# A nanobody against a DinB-like domain-containing protein

The starting design was a 123-residue nanobody seated against a largely helical surface of its target, a DinB-like domain-containing protein.

Target sequence: MWAGRNTTGHSIYGEDQMTLNEFLEDAFNVEHEYLMDALGDLKPDELMWRAGPEANPIGWILWHMTRVEDMWFQFFIQRQTEIWARDGWDEKFGLPARDNGFDHTPEQVAAFPAYNLSEMLQYGEFVRAATLSYLKTVTPEQMDEVPRDARPEMSVGRIFRQVIGEIYQHQGHIAYLKGLMRDAK

Starting nanobody: EVKLVESGGGLVQPGGSLRLSCAASGGSFDFFLMGWYRQTPGKQRDLVADIIGKRYTNYGDSVKGRFTISRDNTKNTVYLQMNSLKPEDTAVYYCARRDLVVIDGKVVPIYYWGQGTQVTVSS

All structures and binding outcomes described here were predicted by computer, and none was measured. Residues are numbered sequentially along each chain, without an antibody numbering scheme.

In the binder's CDR2, Y56 lay among target M36, L39, L117, S118 and L121. Binder D50 hydrogen-bonded to target S118 and Q122, and binder N58 to target N116 and E119. In CDR3, R98 formed a salt bridge with target E125, while L100, V107 and P109 gathered around target F126. Each trial mutated the current lead, the best binder up to that point.

## CDR3 and the aromatic residue of CDR2

Trial 1 made V102→N/D104→N in CDR3, where V102 grazed target S133 and D104 had no steady partner. The pair came out behind in the prediction and was dropped. No reliable pose emerged, and such sparse original contacts do not explain the loss.

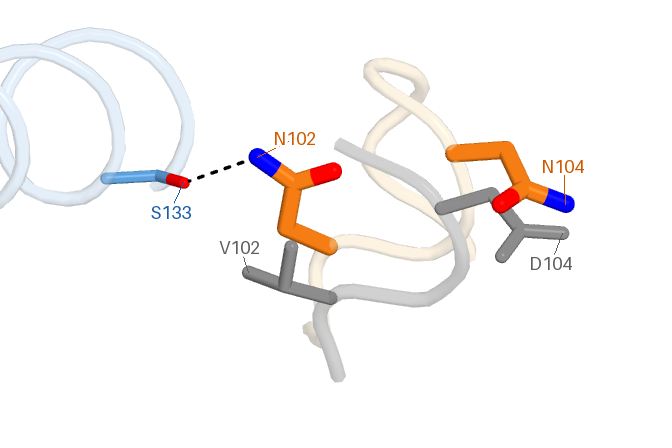
V102→N/D104→N near target S133, with old side chains in gray, new ones in orange and target residues in blue. Here and below, any dashes link polar atoms that lie close in one sampled model; the discussion ignores those that don't recur across predictions.

Trial 2, Y56→F, removed the hydroxyl through which the tyrosine hydrogen-bonded to the backbone of target L39 and G40. This was predicted to stabilize the complex greatly, and the variant became the current lead. F56 kept the ring's earlier neighbours, rested against target G40 and made a backbone hydrogen bond to target S118, although binder I52 lost contact with target S118 and E125. In this mostly nonpolar pocket, the hydroxyl's bonds may not have repaid the cost of taking it out of water.

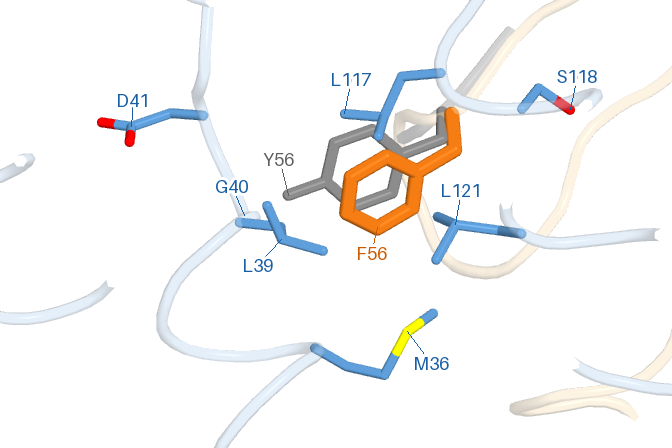
Y56→F among target M36, L39, G40, D41, L117, S118 and L121.

Trial 3 introduced V107→F at a valine that lay against target F126, A129 and A130. The mutation was predicted to be very harmful and was not kept. The binder could no longer be placed with confidence, perhaps because a phenyl ring needed more room than the helix surface allowed.

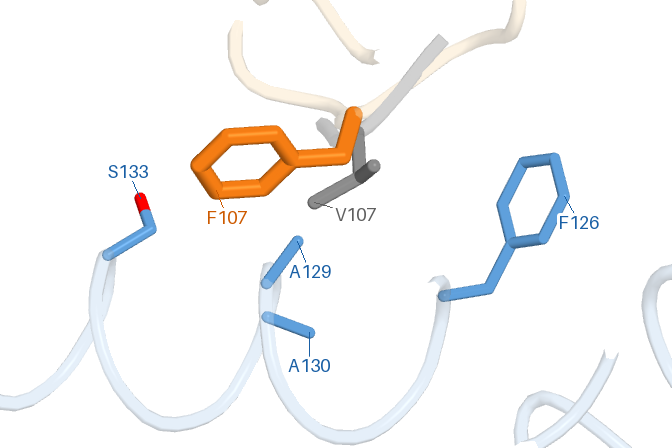
V107→F laid onto the earlier design's pose, beside target F126, A129, A130 and S133.

## The CDR1 and CDR2 side

Trial 4 was F31→K/F56→I. Binder F31, in CDR1, only brushed target E125, whereas F56 occupied the pocket between target M36 and L121. The variant fell far behind the current lead in the prediction and had no dependable pose. Branched isoleucine may have filled the pocket less well than a flat ring, though the lysine could also have contributed.

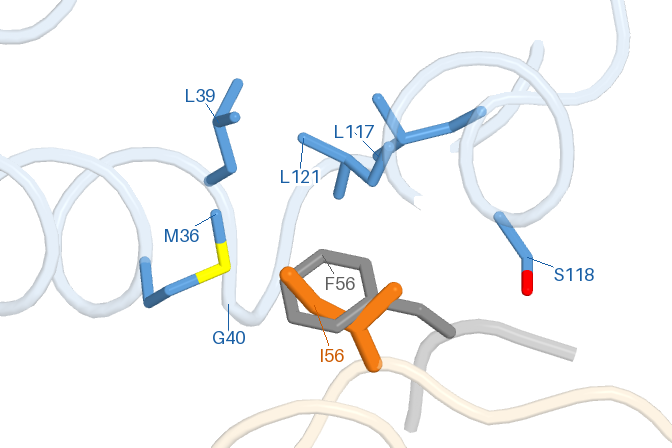
F56→I among target M36, L39, G40, L117, S118 and L121.

In trial 5, D50→G removed a side chain that hydrogen-bonded to target Q122. It was predicted to destabilize the complex severely, so D50 stayed. The variant's placement was uncertain. Loss of the polar bond is a plausible cause, as is the backbone flexibility that glycine brings.

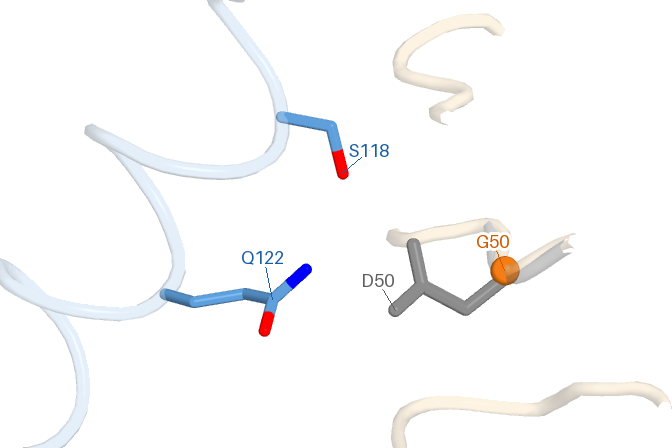
D50→G overlaid on the earlier design's pose, with target S118 and Q122.

Trial 6, F32→T/I103→V, altered a CDR1 residue and a CDR3 residue, neither in steady contact with the target. The pair came out ahead in the prediction and joined F56 in the current lead. The new residues did not engage the target either, so contacts do not explain the gain, and neither mutation can be credited alone.

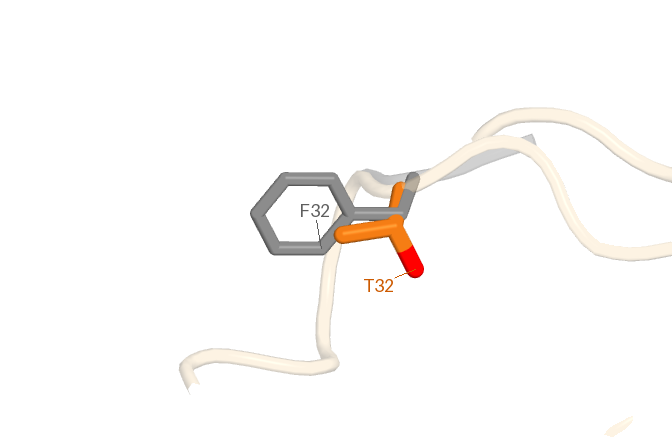
F32→T, with no target residue near enough to be drawn.

Trial 7 combined L33→Q/F56→V. Binder L33 had leaned on target Q122, near the pocket holding F56. The combination was predicted to be strongly deleterious and was discarded. No trustworthy pose was obtained, but shrinking the pocket residue and making L33 polar could each have reduced nonpolar packing.

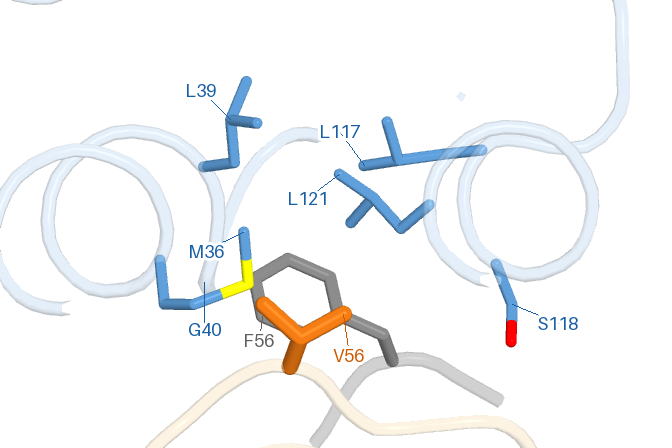
F56→V with target M36, L39, G40, L117, S118 and L121.

## The pocket and the surrounding interface

Trial 8, F56→V/P109→F, changed both the pocket ring and a CDR3 proline that rested on target F126. The prediction put it far behind the current lead, with no well-defined binding position. Valine may have underfilled the pocket, while replacing proline may have loosened the loop or crowded the target.

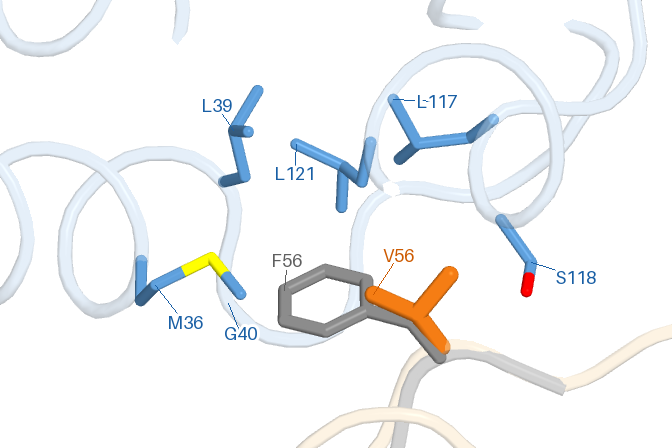
F56→V superimposed on the earlier design's pose, among target M36, L39, G40, L117, S118 and L121.

Trial 9 made F56→G/V102→I, removing the pocket side chain and enlarging the valine that skimmed target S133. This was predicted to be highly harmful, and the current lead stood. The variant could not be positioned reliably. An empty pocket seems the likelier cause, although the isoleucine was not tested separately.

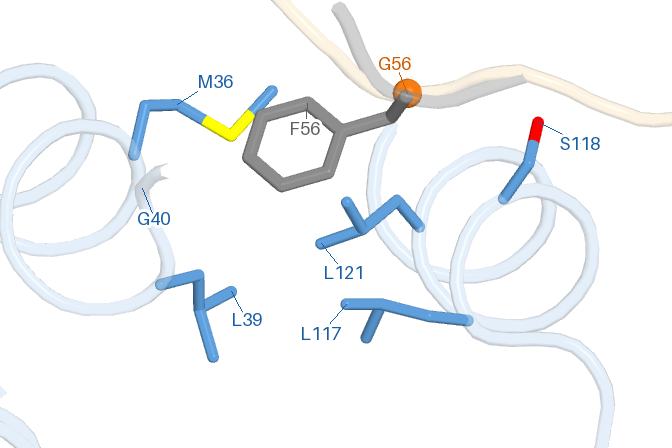
F56→G laid onto the earlier design's pose, among target M36, L39, G40, L117, S118 and L121.

Trial 10, F56→Y/T57→V, returned the hydroxyl to the pocket ring and replaced a threonine in light contact with target N116 and S118. It came out behind in the prediction and was set aside. Y56 again hydrogen-bonded to the backbone of target L39 and G40 but lost its packing against target M36, which binder F31 now touched. V57 made a backbone hydrogen bond to target N116. The added bonds brought no net benefit, consistent with a cost for burying the hydroxyl, though V57 may have shared responsibility.

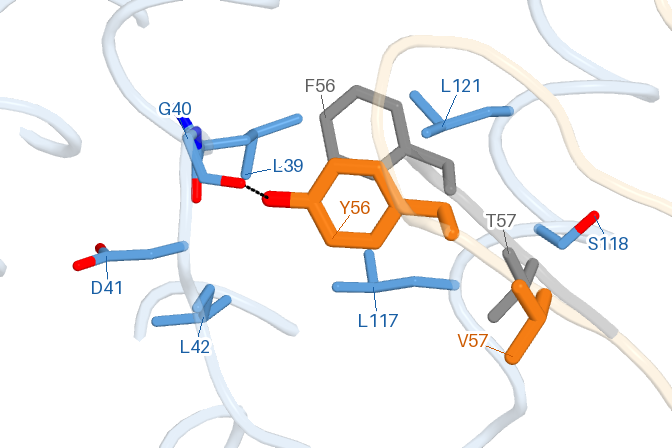
F56→Y/T57→V beside target L39, G40, D41, L42, L117, S118 and L121.

Trial 11 tested F56→Y/L100→F, changing the pocket ring along with the leucine that lay across target E125 and F126. A large destabilization of the complex was predicted, and neither mutation was retained. Unlike the preceding tyrosine variant, this one had no credible pose, suggesting that a ring at binder position 100 was too bulky.

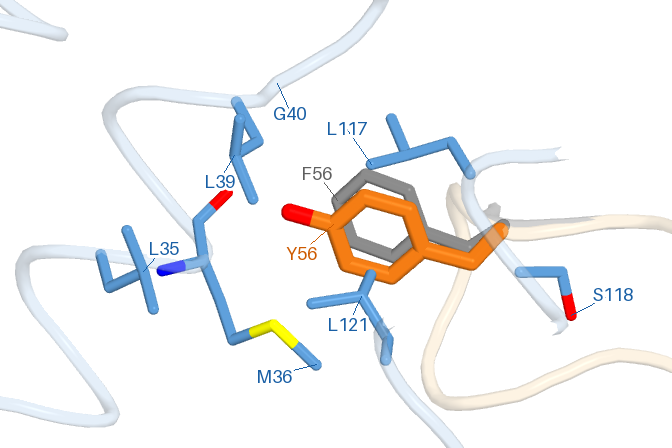
F56→Y overlaid on the earlier design's pose, with target L35, M36, L39, G40, L117, S118 and L121.

Trial 12, D50→H/F56→L, replaced the hydrogen-bond partner of target Q122 together with the pocket ring. It came out far behind the current lead in the prediction, and its binding position was unresolved. Histidine may not have reproduced the aspartate's bond, and leucine, though hydrophobic, lacks phenylalanine's broad face.

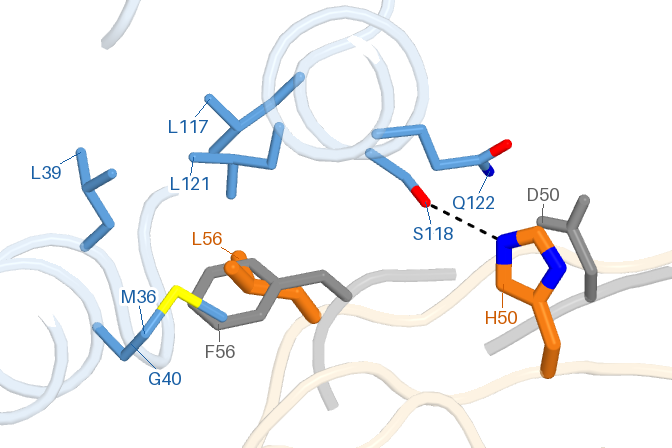
D50→H/F56→L with target M36, L39, G40, L117, S118, L121 and Q122.

## The surface around target F126, and the pocket

Trial 13 made L100→I/K106→R in CDR3. L100 touched target E125 and F126, while K106 had no persistent target contact. The pair was predicted to be beneficial and was carried into the current lead. I100 kept the leucine's contacts and reached target A129, and binder R98 now lay against target F126. R106 formed a salt bridge with target D87, though it also approached the like charge of target R86. Closer packing, the salt bridge or both could account for the gain.

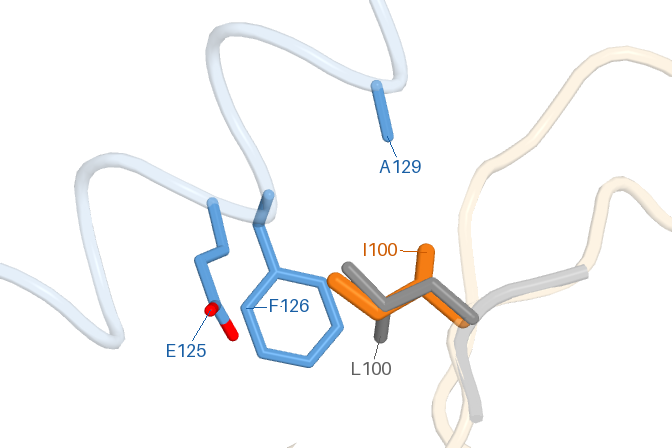
L100→I against target E125, F126 and A129.

Trial 14, F31→V/F56→L, put aliphatic side chains in place of the ring that brushed target E125 and the ring in the pocket. It was predicted to be severely deleterious and was not adopted. No firm pose was found. Both L56 variants fared poorly with different accompanying mutations, which points toward the leucine without isolating it.

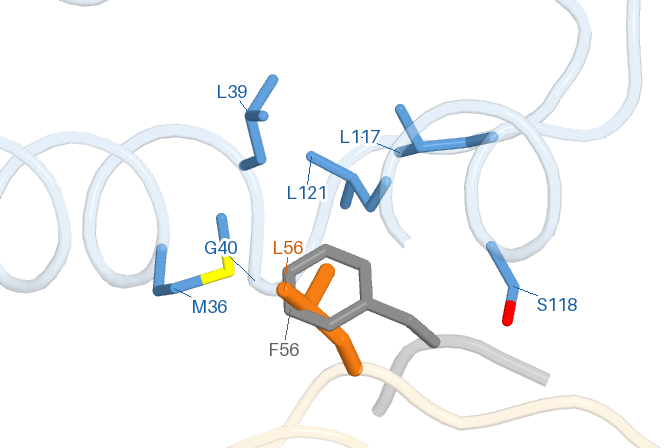
F56→L among target M36, L39, G40, L117, S118 and L121.

Trial 15, F56→Y/I100→L, restored the starting residues in the pocket and at the position touching target E125, F126 and A129. The variant came out far behind the current lead in the prediction. Y56 regained its hydrogen bonds to the backbone of target L39 and G40, but L100 did not reach target A129, and binder R98 lost its packing against target F126. A buried hydroxyl and looser CDR3 packing may both have mattered.

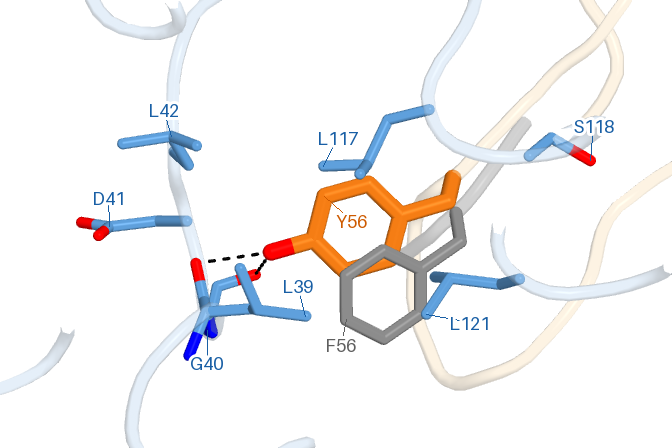
F56→Y beside target L39, G40, D41, L42, L117, S118 and L121.

## The interface as a whole

The best design was the one from trial 13, carrying F32→T/Y56→F/L100→I/I103→V/K106→R. It came out far ahead of the start in the prediction, with a confidently modelled interface.

Final nanobody: EVKLVESGGGLVQPGGSLRLSCAASGGSFDFTLMGWYRQTPGKQRDLVADIIGKRFTNYGDSVKGRFTISRDNTKNTVYLQMNSLKPEDTAVYYCARRDIVVVDGRVVPIYYWGQGTQVTVSS

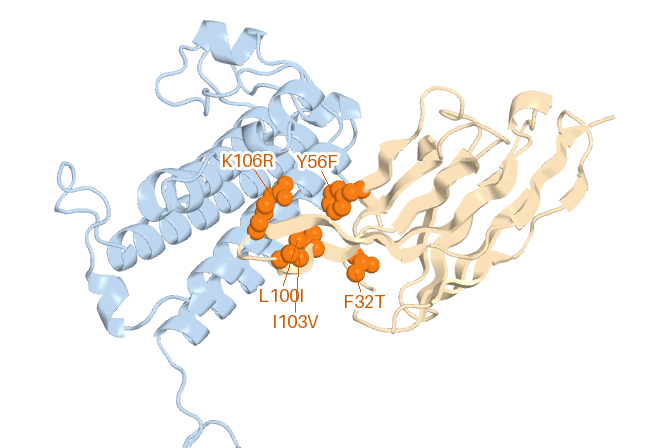
The whole final complex, with the target in pale blue, the binder in pale orange and side chains that differ from the start as orange spheres.

The predictions most clearly favor phenylalanine at binder position 56, in the pocket lined by target M36, L39, L117 and L121. Tyrosine ranked lower despite its extra hydrogen bonds. Every variant with leucine, isoleucine, valine or glycine there ranked far lower, although each carried a second mutation. Beside the pocket, the predictions favor keeping binder D50 as a polar partner for target Q122. Binder N58 retained its bonds to target N116 and E119 but was never varied.

Along the target surface formed by F126, A129 and A130, the predictions favor compact nonpolar side chains, namely binder I100, V107 and P109. In the best design, binder R98 and R106 also paired with the acidic target residues E125 and D87. I100 and R106 improved the design as a pair, as did T32 and V103, so their individual contributions remain unknown.

The predictions argue against removing the aspartate at binder position 50 or placing phenylalanine at 107. Less certainly, because the mutations came in pairs, they also disfavor phenylalanine at 100 or 109 and asparagines at 102 and 104. As modelled, this target prefers a plain aromatic ring in its pocket, polar partners at the rim and modestly sized nonpolar residues along the adjacent helix.